User: The target is a FAS1 domain-containing protein from Cytophagales: MKKQLLSLAGAFALTLALASCGNDKPAETATTADATTTNPADSMAAMGGDSARMAKPGGVMVDGVAMTADKDIVDNAAAATSVSTLVSLVKQAGLVETLKGTGPFTVFAPTNAAFGKLPKAAVAALTAPANAAKLKGVLTYHVIAGRLLAADLKDGQELTTVNGEKLKVMVKDGKVMVGNGKDAPATVQIADVISKNGVTHVIDGVLLPLAK

The starting minibinder is: SLLYSGKYKSKEEMLEAMLEEYEEVEREYKRLLREGKGSEEEIRAYEERLSQMEFYILRFYFKYLN

All structures and binding outcomes here come from computation, not measurement.

In the first round, will F55M let the binder engage the target more strongly? Phe55 packs against the target's Ala125, Asn131 and Lys134.

Model: No, far less strongly, by prediction. No reliable binding arrangement emerges, so the starting design remains the parent. Flexible methionine probably cannot replace the ring's broad, rigid surface.

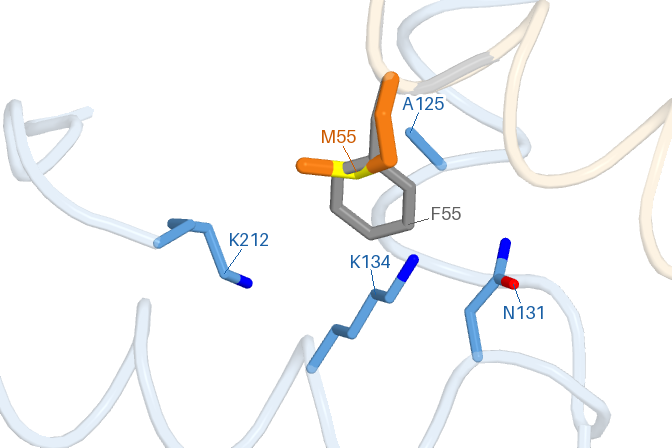
F55M, with the old side chain gray, the new one orange, and target residues including Ala125, Asn131 and Lys134 blue. These views use one predicted model apiece and draw its polar contacts as dashes; the discussion ignores those that don't recur across predictions.

User: What verdict would you give E48R, F55D and Y61R together? Glu48 has no steady contact, Phe55 sits as before, and Tyr61 hydrogen-bonds to the target's Lys117 backbone and lies against Leu118 and Pro119.

Model: Very unfavourable; predicted binding drops sharply, with no dependable pose. Swapping aromatic rings for charges plausibly spoils the packing, though no single mutation can be blamed.

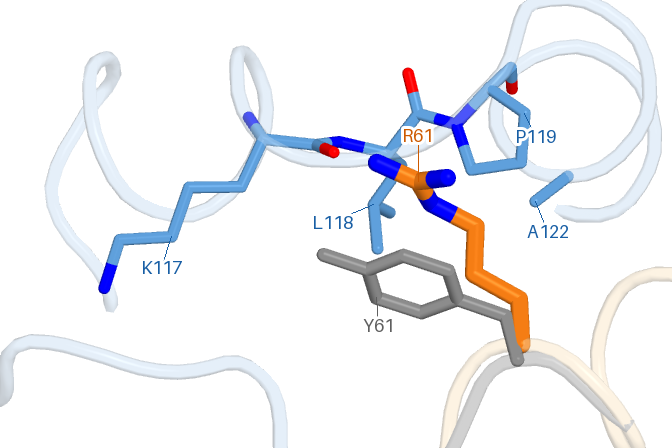
Y61R beside the target's Lys117, Leu118 and Pro119.

User: Suppose L15I were present, where the first helix's Leu15 rests on the target's Pro119. Would this be a poorer binder?

Model: Yes, a much poorer one in the model, which cannot place it confidently. Isoleucine branches nearer the backbone, so shape may matter here as much as hydrophobicity.

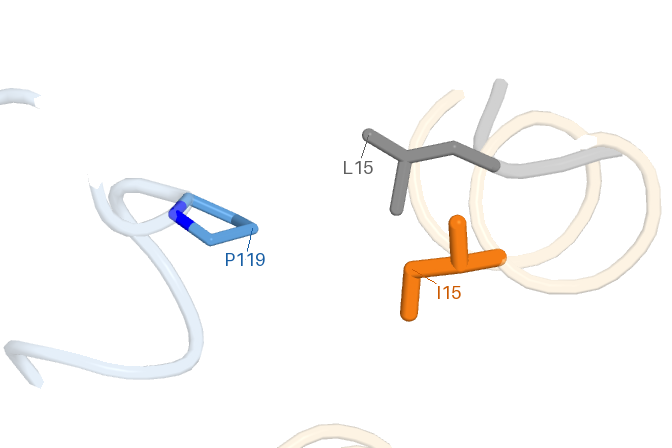
L15I beside the target's Pro119.

User: Will N66E strengthen binding? Asn66, at the binder's C-terminus, hydrogen-bonds to the target's Ala184 backbone.

Model: No, predicted binding is far weaker, and the pose is uncertain. Glutamate lacks the amide's hydrogen-bond donor and might be repelled by the target's neighbouring Asp183.

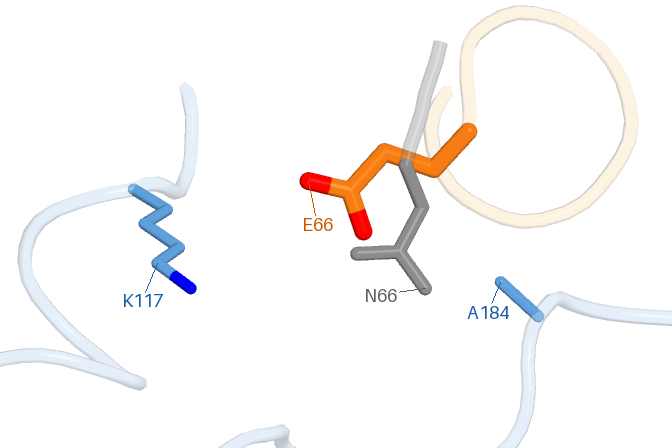
N66E with the target's Lys117 and Ala184.

User: How would you judge R59K? Arg59, on the second helix, leans on the target's Leu208 and hydrogen-bonds to the Pro209 backbone.

Model: Unfavourable; computed binding goes down. The binder shifts, and Lys59 only grazes Leu208, without the hydrogen bond. Since the charge is kept, arginine's reach and flat guanidinium group probably matter.

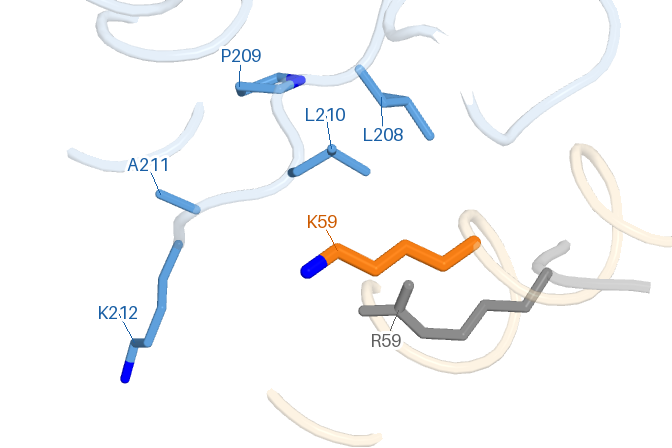
R59K near the target's Leu208 and Pro209.

User: Would S51F, R59Q and F62Y together make a poorer binder? Ser51 hydrogen-bonds to the target's Asn131, Arg59 holds Pro209, and Phe62 nestles against Leu118, Val206 and Leu208.

Model: Yes, a far poorer one is predicted, with no credible pose. Bulk at 51, shorter reach at 59 or a hydroxyl in a hydrophobic patch at 62 could each contribute.

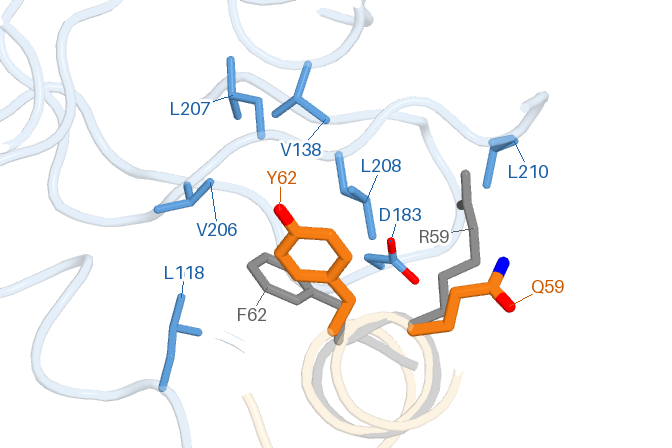
F62Y and R59Q near the target's Leu118, Val206 and Leu208.

User: Will K63Y make the binder hold on more strongly? Lys63 just brushes the target's Asp183.

Model: No, much less strongly in the prediction, which finds no settled arrangement. Losing a positive charge near Asp183 may hurt, but so light a contact hardly explains the size of the drop.

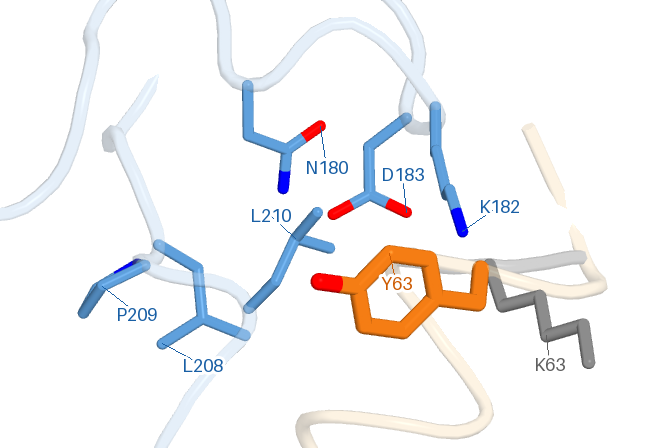
K63Y near the target's Lys182 and Asp183.

User: What is your verdict on Y22I, E26W and L58F? Tyr22 touches the target's Ala121, Glu26 forms a salt bridge with Lys120, and Leu58 sits among Ala122, Ala125, Leu126 and Leu208.

Model: Strongly unfavourable; modelled binding falls steeply and the placement is unreliable. Tryptophan cannot form the salt bridge, and phenylalanine may crowd leucine's niche, but the effects cannot be separated.

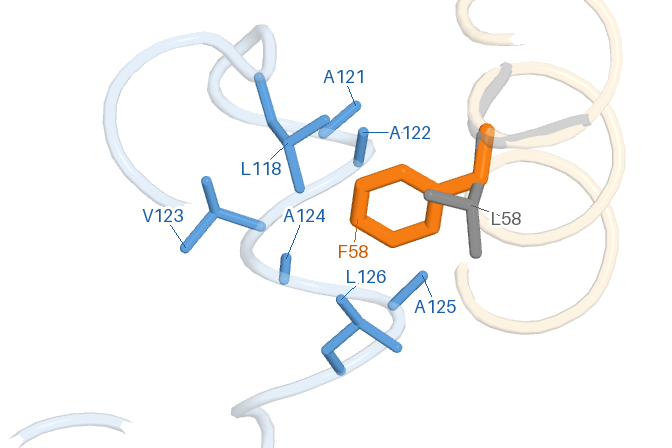
L58F among the target's Ala122, Ala125 and Leu126.

User: Suppose E54Y were present. Glu54 lies along the target's Ala121, Ala124 and Ala125 and hydrogen-bonds to Asn131. Would binding suffer?

Model: Yes, severely, according to the model, which offers no trustworthy pose. A bulky ring probably fits badly where the target's helix comes so close.

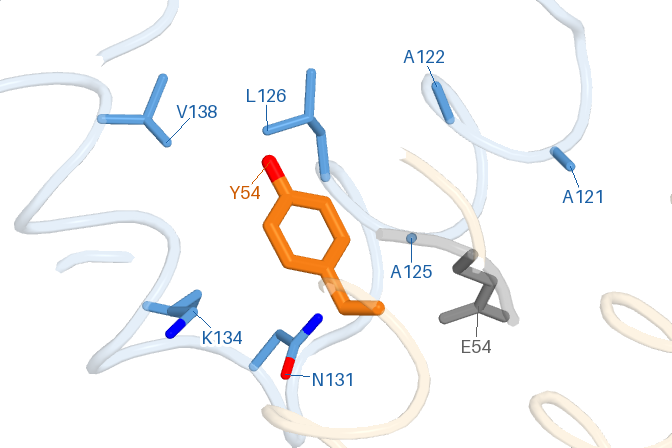
E54Y near the target's Ala121, Ala125 and Asn131.

User: Will L19Y tighten the interaction? Leu19, on the first helix, contacts the target's Pro119.

Model: No, it is predicted to weaken greatly, leaving the pose in doubt. Tyrosine may be too large for the space beside this target loop.

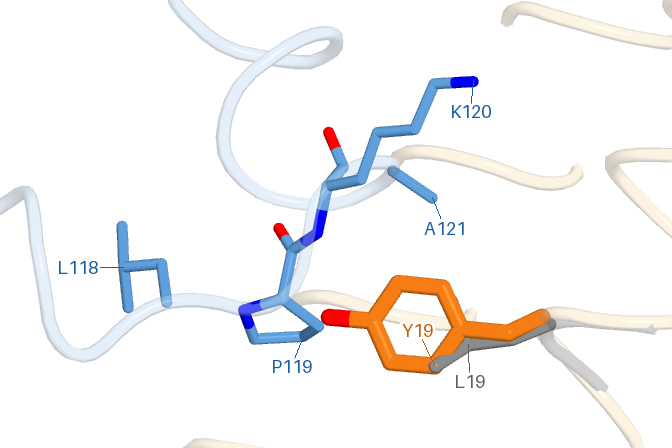
L19Y beside the target's Pro119.

User: What verdict does N66W get? It replaces the asparagine bonded to the target's Ala184 backbone.

Model: Very unfavourable; computed binding plunges, without a convincing pose. Both glutamate and tryptophan are larger than asparagine, suggesting that a compact amide suits this spot in the parent.

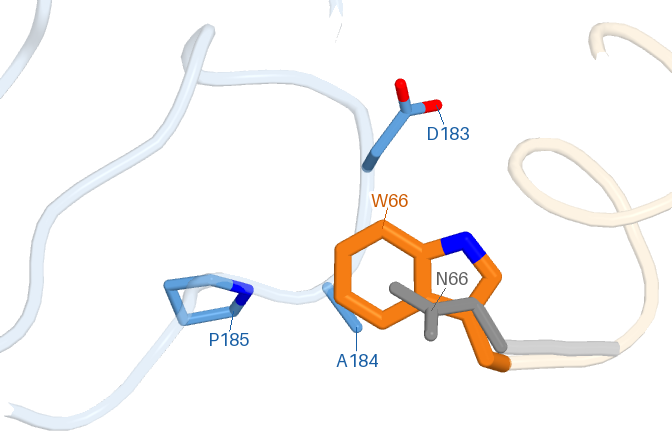
N66W near the target's Asp183, Ala184 and Pro185.

User: Suppose E47T were present, at a second-helix position with no steady target contact. Would the binder be poorer?

Model: No, it is predicted to be better, and this variant becomes the parent. The pose shifts, and Thr47 lightly touches the target's Ala130. That contact explains little; a shorter, uncharged side chain may let the helix settle differently.

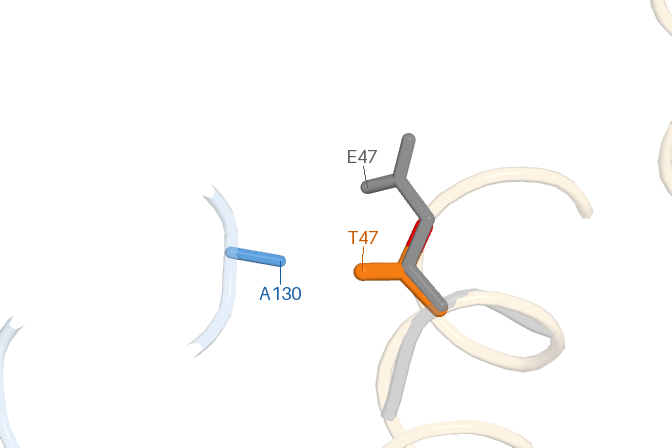
E47T beside the target's Ala130.

User: Will R59W help this parent engage more strongly? Arg59 still bonds to the target's Pro209 backbone and now rests against Ala211.

Model: No, predicted binding is far weaker, with no clear placement. Like lysine, tryptophan probably cannot reproduce arginine's hydrogen-bonding geometry.

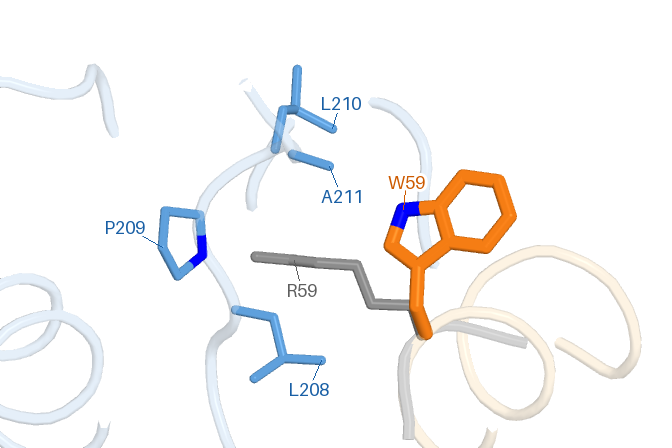
R59W near the target's Pro209 and Ala211.

User: How do you rate S51A, F62N and K63R together? Ser51 hydrogen-bonds to the target's Asn131, Phe62 covers Leu118, Val206 and Leu208, and Lys63 skims Asp183.

Model: Favourable; predicted binding goes up, and all three carry forward into the new parent. Ala51 bonds to Asn131 through backbone. Asn62 hydrogen-bonds to the Val206 backbone and packs against Leu208, while Arg63 lies along Lys182 and forms a salt bridge with Asp183.

As the binder shifts, its Phe55 gains contact with the target's Val138, Leu58 with Leu118, and Tyr61 with Lys117. Its Leu19 leaves Pro119, Glu26 loses its salt bridge, and Glu54 loses its bond to Asn131. The new polar links and packing plausibly outweigh these losses, but no mutation earns the credit alone.

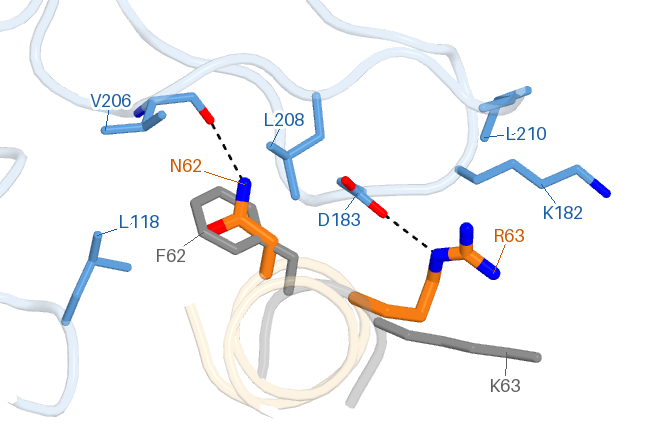
F62N and K63R with the target's Lys182, Asp183, Val206 and Leu208.

User: Suppose L58D, N62K and R63H were present. Leu58 fits among the target's Leu118, Ala122, Ala125, Leu126 and Leu208, Asn62 bonds to Val206, and Arg63 pairs with Asp183. Would this be a poorer binder?

Model: Yes, far poorer in the model, so the parent stays. The binder adopts a different pose: Asp58 and Lys62 make no lasting contact, while His63 makes a backbone hydrogen bond with the target's Lys134 and touches Ala211. A charge in the hydrophobic patch is a likely cause, though the lost polar links could also contribute.

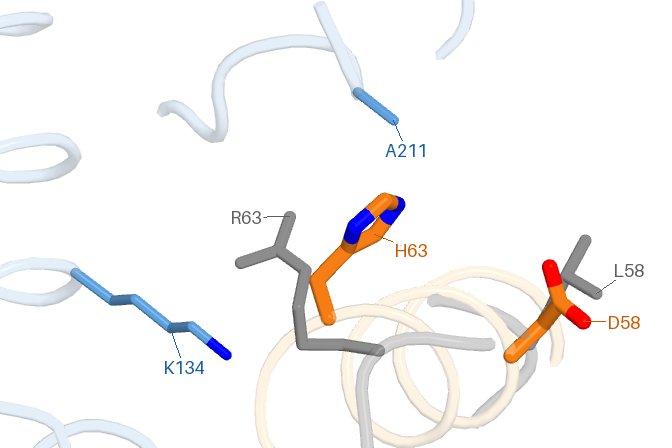
L58D and R63H with the target's Lys134 and Ala211.

User: Will E54G let the binder engage more strongly? Glu54 still packs along the target's Ala121, Ala124 and Ala125.

Model: Yes, more strongly by prediction, and the mutation is kept. Gly54 only skims Ala121, Ala122 and Ala125. The pose shifts, bringing the binder's Ile57 onto the target's Pro119 and taking Leu58 off Ala125. Glycine usually costs helix stability, but here the extra room probably lets the helices fit together, consistent with tyrosine's poor showing.

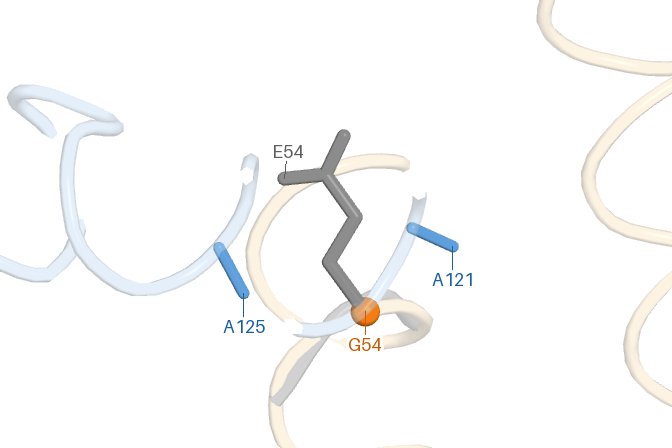
E54G beside the target's Ala121 and Ala125.

User: Which design comes out best, and what does this target want?

Model: The best combines E47T, S51A, E54G, F62N and K63R: SLLYSGKYKSKEEMLEAMLEEYEEVEREYKRLLREGKGSEEEIRAYTERLAQMGFYILRFYNRYLN

It is predicted to bind far better than the starting design, with a confidently modelled interface.

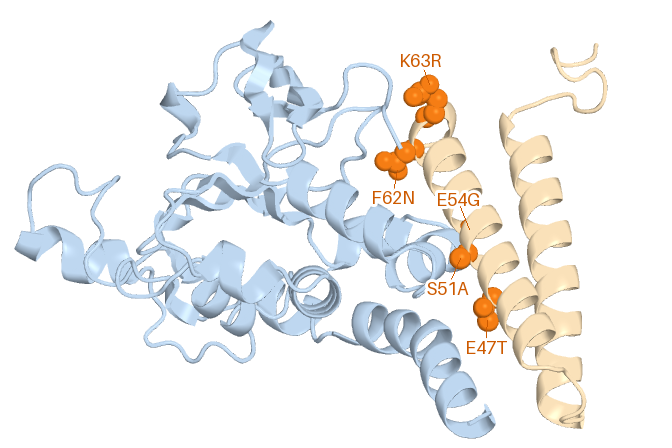
The final complex, with the target pale blue, the binder pale orange and side chains that differ from the start as orange spheres.

The predictions favour an interface carried mainly by the binder's second helix. Aromatic Phe55 covers the target's Ala125, Lys134 and Val138, while aliphatic Leu58 fills the patch formed by Leu118, Ala122, Leu126 and Leu208. Tyr61 combines ring packing with a hydrogen bond to the Lys117 backbone. The binder's Leu15 and Ile57 add hydrophobic contact with Pro119, and Tyr22 meets Ala121.

Around this core, they favour arginine at 59 for the target's Pro209 backbone and, as a group, alanine at 51 by Asn131, asparagine at 62 for the Val206 backbone and arginine at 63 for Asp183. Small, uncharged residues suit 47 and 54.

They disfavour large rings at 19, 54, 59 and 63, and probably charges at 55, 58 and 61, which appear only in combinations. Glutamate and tryptophan at 66 also fare badly, although Asn66 makes no clear contact in the final pose. Even the conservative L15I, F55M and R59K lower predicted binding, suggesting that side-chain shape matters as well as chemical class.